# Reading a nanobody's CDR3 against a DUF370 protein

How can a flexible loop hold on to a site that offers both polar backbone groups and greasy side chains? It has to replace the water around the first with hydrogen bonds while fitting snugly against the second. That is the problem posed by this DUF370 domain-containing protein from a Thermotogota bacterium, and the binder here is a nanobody. All structures and binding outcomes below are computed, so read them as plausible estimates and not as measurements.

Target sequence: MDNLIRLTSGCFLVSDRIKAIFDVGSGIVKPLKKAAQESNLVIDLSFGKKTKSVVLMDSGHVILLPIPKSRIMKKMQGGMENER

Starting nanobody: QVQLQESGGGLVQAGGSLRLSCAASGTIFSGNIAGWYRQAPGKERELVAGITSNGRTNYADSVKGRFTISRDNAKNTVYLQMNSLKPEDTAVYYCAVIDAELLRIGLIVMYWGQGTQVTVSS

This is the structural model for those sequences.
């Protein structure tokens, strides 16, 4: 069974499909997001909040999230502390 | 934008039957996974039944043999036939749809209806 990372009510990432995670302030985020936008591969899941992290999926899609990288890493390392 | 509208809830005596309907707009059901969830007061929302794009079904153990999920793709509608109802089936029932294209990418995005009340009296 794939591990699921809950982003908000009704929205989950399948952890095995994640290639990389960046904080929004990382220098790679601007060029990565720009390249993905040019190929229509950006999915904005910030839900009107400030983007705090960017997730690269193994498909090449780039997901914009309102939770920081550290929180995502905690959920992936076995802590389901924010189950809702 | 996907919008889901449930109908068919109500008050029924134990042992009775109800049929819930969920009509979708803003997308086409074909290719998507659909399901029914329920939530009783003070309890967590739980899966009741699911149906895949090709018609494969799954059920919670508590409803297996009593409830039947089906879909009519021409009408963008999913149904839940509920037979042999028990007081413990009392809950708000929610229709849900999972976007299959996003699922293929590794995202589970669930769209929810507003819910329909089912009350089973003893």
């Amino acid at each position: 069974m794939d591990n699921l990372i809950r982003l908000t009510s009704g929205c989950f990432l399948v952890s095995d499909r994640i290639k990389a995670i960046f904080d929004v302030g990382s220098g790679i985020v601007k060029p990565l997001k720009k390249a993905a936008q040019e190929s229509n591969l950006v999915i904005d899941l910030s839900f009107g909040k400030k983007t705090k992290s960017v997730v690269l999926m193994d498909s090449g899609h780039v997901i914009l999230l309102p939770i920081p990288k550290s929180r995502i890493m905690k959920k992936m390392q076995g802590g389901m502390e924010n189950e809702r | 934008q996907v919008q889901l509208q449930e109908s068919g809830g109500g008050l029924v005596q134990a042992g009775g039957s109800l049929r819930l309907s969920c009509a979708a707009s803003g997308t086409i059901f074909s290719g998507n996974i659909a399901g029914w969830y329920r939530q009783a007061p003070g309890k967590e929302r739980e899966l009741v039944a699911g149906i895949t794009s090709n018609g494969r079904t799954n059920y919670a153990d508590s409803v297996k043999g009593r409830f039947t999920i089906s879909r009519d793709n021409a009408k963008n509608t999913v149904y839940l036939q509920m037979n042999s109802l028990k007081p413990e089936d009392t809950a708000v029932y929610y229709c849900a749809v999972i976007d299959a294209e996003l699922l293929r990418i590794g995202l589970i995005v669930m769209y929810w209806g507003q819910g329909t009340q089912v009350t089973v009296s003893s």

Numbering runs sequentially along each chain, with no antibody scheme. The starting design meets the target through CDR3. Its R104, G106, I108 and M110 form backbone hydrogen bonds with target R17, V14, F12 and G10, respectively, while I105, L107, I108 and M110 supply side-chain packing. Every substitution is made in the nanobody, on the best design so far, called the working design.

## 1. L107F

Does L107F at least match the working design?

Prediction: No, it falls far short. L107 nestles against target L13, I43 and L45, but with phenylalanine the complex cannot be modelled reliably. This aliphatic patch may lack room for a rigid ring.

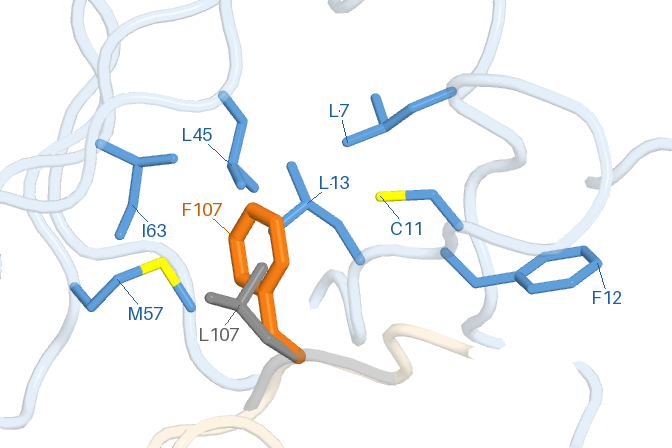
L107F near target L13, L45 and I63, with the old side chain gray, the new one orange and target residues blue. Dashes in these pictures mark polar contacts in a single prediction; some don't hold up in repeat predictions, and the text doesn't count them.

## 2. I105L/I108P

Is I105L/I108P positive, negative or null for affinity?

Prediction: Most likely strongly negative. I105 rests on target I43, S59 and H61, while I108 touches target L4, F12 and V14 and pairs with the F12 backbone. The variant finds no dependable placement. Proline lacks the amide hydrogen used in such pairing, though either substitution could be responsible.

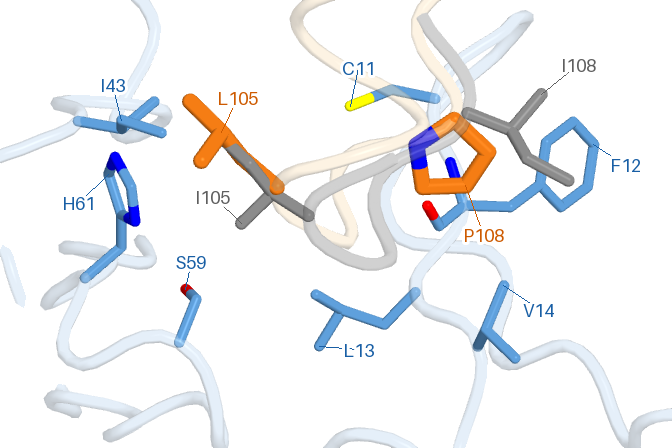
I105L/I108P laid onto the earlier pose, near target F12, V14, I43 and H61.

## 3. G106E

Does G106E enhance binding?

Prediction: No, it greatly diminishes it. G106 hydrogen-bonds backbone to backbone with target V14, and with glutamate the binding mode becomes uncertain. Glycine probably permits a close approach or a bend that a side chain obstructs.

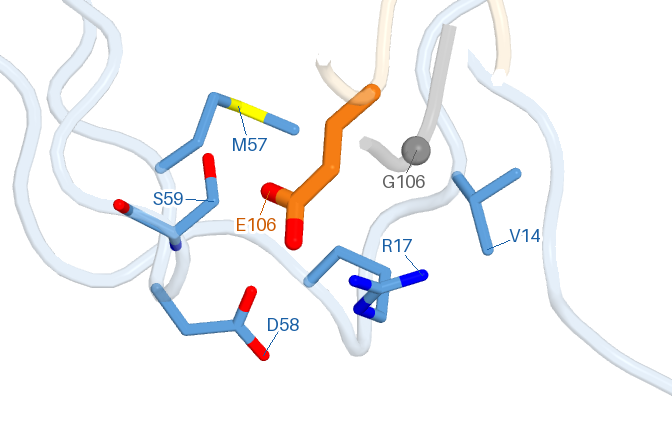
G106E laid onto the earlier pose, near target V14, R17 and D58.

## 4. I105L

Does I105L alone keep up with the working design?

Prediction: No, it lags far behind. Leucine merely moves isoleucine's branch one carbon outward, yet the fit against target I43, S59 and H61 gives way to an unsettled model. Shape seems to matter beyond greasiness, and this substitution could account for design 2 by itself.

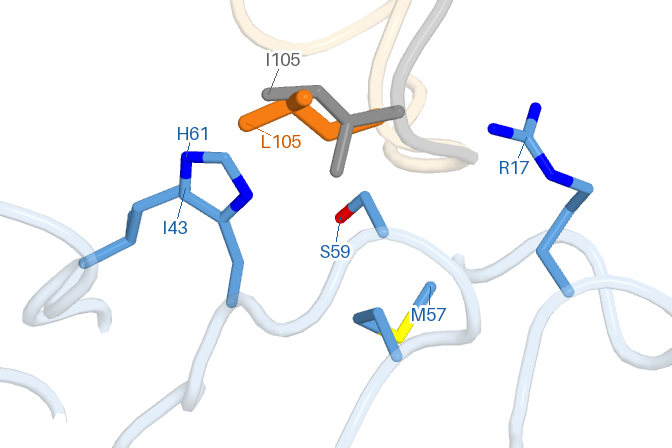
I105L near target I43, S59 and H61.

## 5. V109I

How does V109I rate for affinity?

Prediction: Positive, most likely. V109 only grazes target G10 and C11, and isoleucine also brushes target L45. The extra carbon plausibly extends nonpolar contact while keeping the beta-branching that suits an extended backbone. V109I joins the working design.

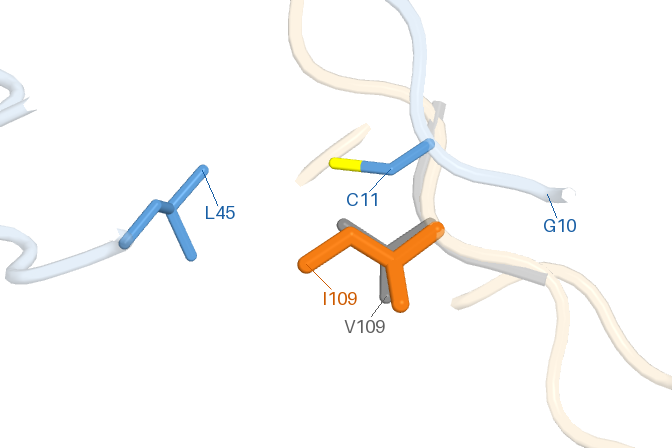
V109I near target G10, C11 and L45.

## 6. L103R/M110F

Is binding enhanced by L103R/M110F?

Prediction: Yes, it is. F110 keeps methionine's backbone bond to target G10 and lays its ring against G10 and target F12. L103 skims target R17, whereas R103 makes no lasting contact, and binder I108 loses touch with target L4. The ring may help, but the gain belongs to the pair, and both substitutions carry forward.

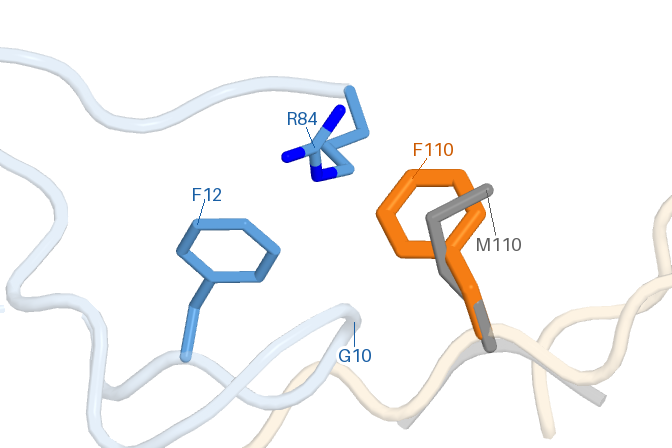
M110F near target G10, F12 and R84.

## 7. I105N

Does I105N clear the bar set by the working design?

Prediction: No, it misses by a wide margin. I105 now leans on target S59 and H61, but asparagine yields no trustworthy complex. Although those neighbours are polar, they appear to suit a shaped hydrocarbon better than an amide.

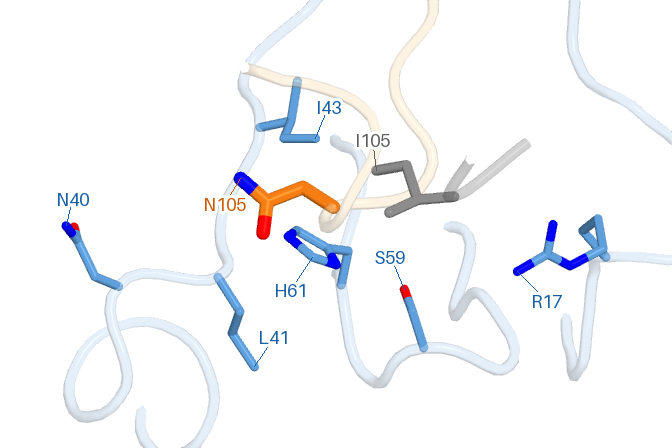
I105N laid onto the earlier pose, near target I43, S59 and H61.

## 8. I105R/G106I

Positive, negative or null: what does I105R/G106I do to affinity?

Prediction: Sharply negative, most likely. Neither the contact of residue 105 with target S59 and H61 nor the bond from residue 106 to target V14 can be placed with confidence. Added bulk may crowd both spots, but their effects cannot be separated here.

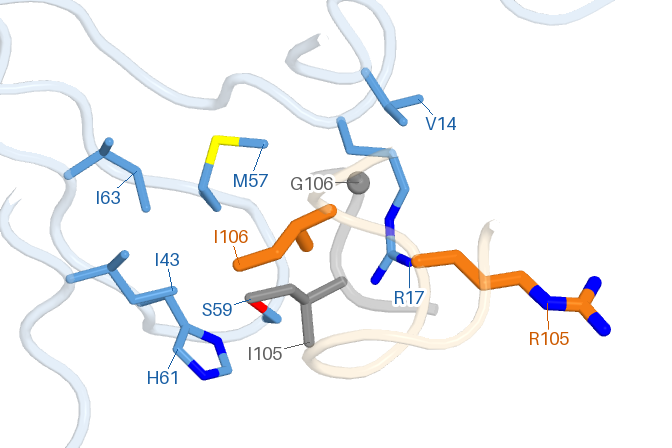
I105R/G106I near target V14, R17, S59 and H61.

## 9. I108V/I109R

Does I108V/I109R strengthen binding?

Prediction: No, it weakens it considerably. V108 retains the backbone bond to target F12 but loses isoleucine's packing against F12 and V14. R109 still skims target G10 and C11 but no longer L45. Binder I105 regains target I43, yet the nonpolar contact lost at 108 and 109 probably outweighs that.

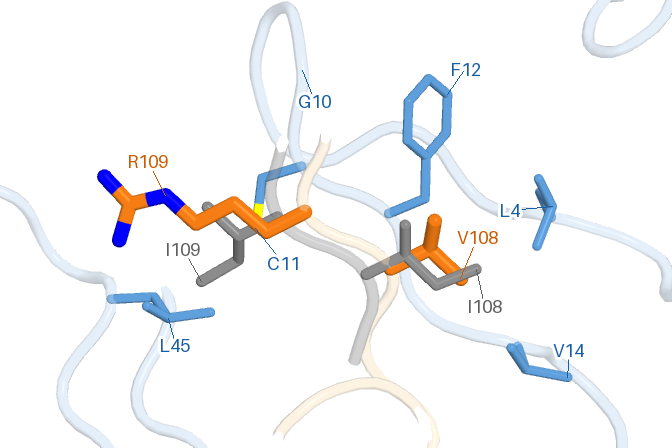
I108V/I109R near target C11, F12, V14 and L45.

## 10. I105R

Is I105R alone as good as the working design?

Prediction: No, it is far worse. Replacing the isoleucine against target S59 and H61 again leaves the complex unresolved. A long cation may fit poorly here, especially near target R17. Design 8 therefore says little about G106I.

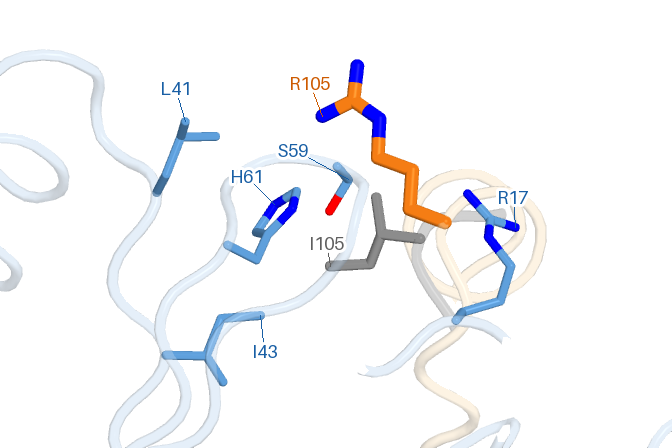
I105R near target R17, S59 and H61.

## 11. F110I

How should F110I be rated for affinity?

Prediction: Null, most likely. Isoleucine gives up the ring's contacts with target G10 and F12 but preserves the backbone bond to G10. That suggests the ring is dispensable, and cautions against crediting it for design 6. The working design keeps F110.

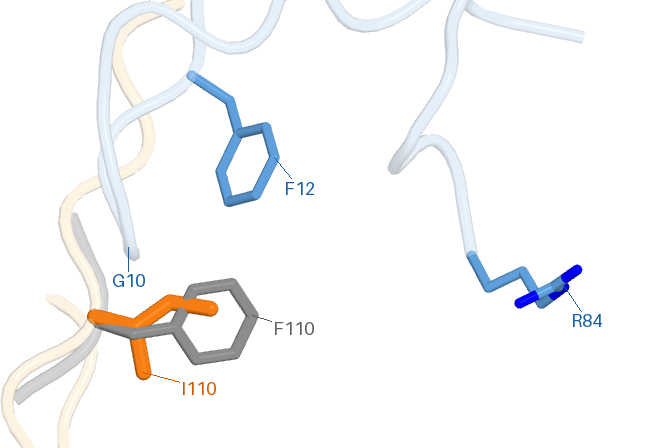
F110I near target G10, F12 and R84.

## 12. R104W/F110L

Does R104W/F110L improve binding?

Prediction: No, binding drops steeply. R104 has a backbone hydrogen bond to target R17, and F110 contacts target G10 and F12, but the variant has no well-defined position. Since residue 110 tolerates isoleucine, the bulky tryptophan is the likelier cause, though neither substitution is tested alone.

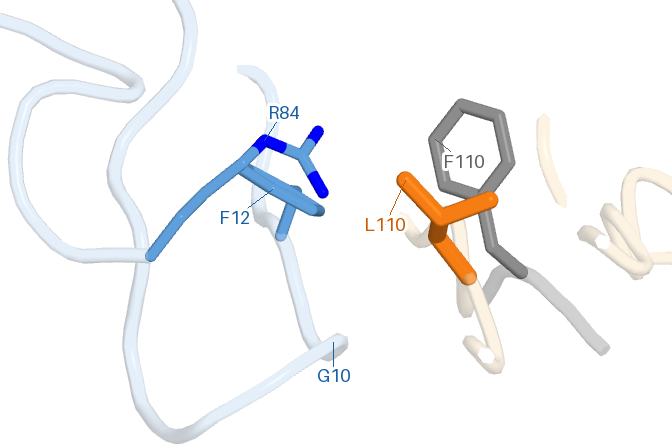
F110L near target G10, F12 and R84.

## 13. I109P

Can I109P equal the working design?

Prediction: No, it falls well short. I109 touches target G10, C11 and L45 only lightly, yet proline leaves the whole binding mode in doubt. Its ring probably distorts the backbone between binder residues 108 and 110, which both hydrogen-bond to the target.

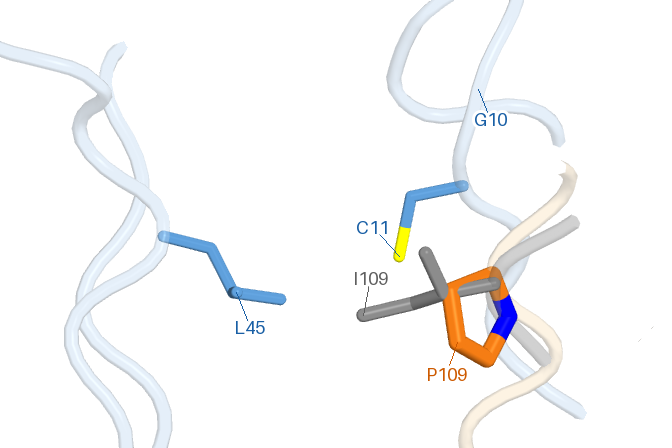
I109P near target G10, C11 and L45.

## 14. I105F/F110L

Is the effect of I105F/F110L on affinity positive, negative or null?

Prediction: Very negative, most likely. I105 sits against target S59 and H61, and F110 against target G10 and F12, but the variant cannot be positioned reliably. The other results at 105 point toward the phenylalanine, without clearing F110L.

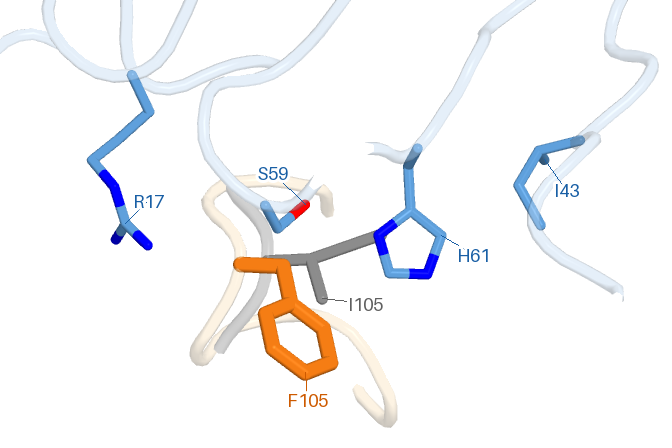
I105F near target I43, S59 and H61.

## 15. L107F

Does L107F enhance binding in the current working design?

Prediction: No, it is much diminished. L107 here lies against target I43 and L45, and the ring once more produces no credible complex. As in design 1, the patch seems to prefer the smaller, more flexible leucine.

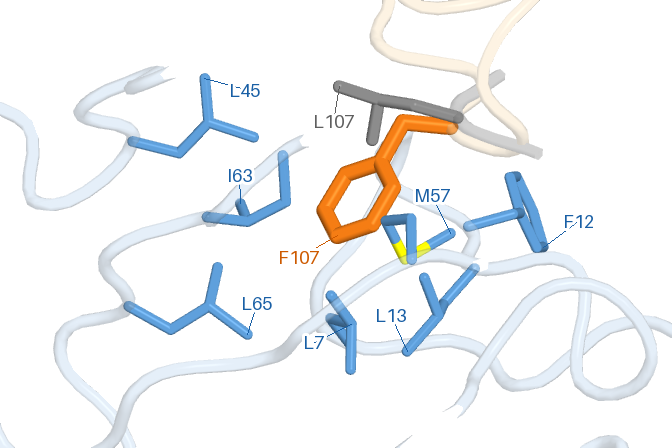
L107F near target L13, L45 and I63.

## 16. G31D

Does G31D reach the level of the working design?

Prediction: Yes, and surpasses it. Residue 31 lies in CDR1 and has no persistent target contact as either glycine or aspartate. Binder I109 settles against target C11, while I108 loses its side-chain contact with target F12. These shifts do not clearly explain the gain. G31D is kept.

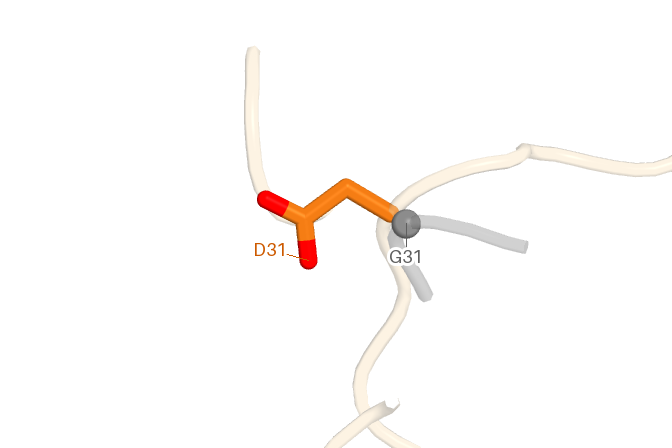
G31D, with no target residue close enough to be drawn.

## What does this target want from a binder?

The best design overall carries G31D/L103R/V109I/M110F. It is predicted to bind far better than the starting design, with a confidently modelled interface.

Final nanobody: QVQLQESGGGLVQAGGSLRLSCAASGTIFSDNIAGWYRQAPGKERELVAGITSNGRTNYADSVKGRFTISRDNAKNTVYLQMNSLKPEDTAVYYCAVIDAELRRIGLIIFYWGQGTQVTVSS

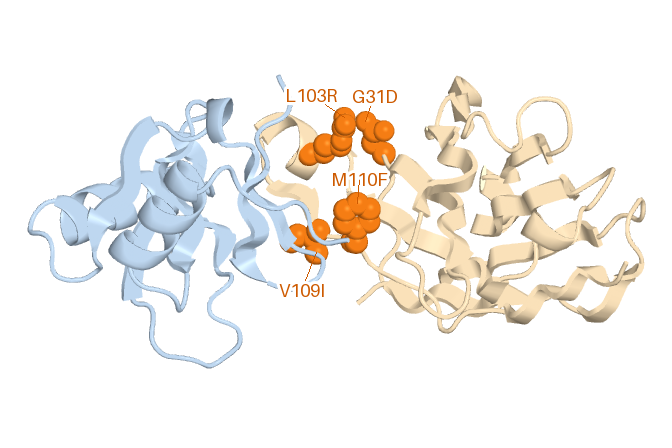
The final complex, with the target pale blue, the binder pale orange and side chains that differ from the start as orange spheres.

The predictions favor a CDR3 that runs along the target's strand, with binder residues 106, 108 and 110 paired to the backbone of target V14, F12 and G10, and R104 bonded to target R17. They favor glycine at 106 and closely fitted aliphatic side chains around it: I105 against target S59 and H61, L107 against L13, I43 and L45, I108 against V14, and I109 against C11. Position 110 accepts phenylalanine or isoleucine. Binder D31 and R103 are retained without steady target contacts.

The predictions disfavor every replacement tried at 105, even leucine, along with glutamate at 106, phenylalanine at 107 and proline within the paired stretch. Tryptophan at 104, valine at 108 and arginine at 109 are also suspect, though each appears only alongside another substitution.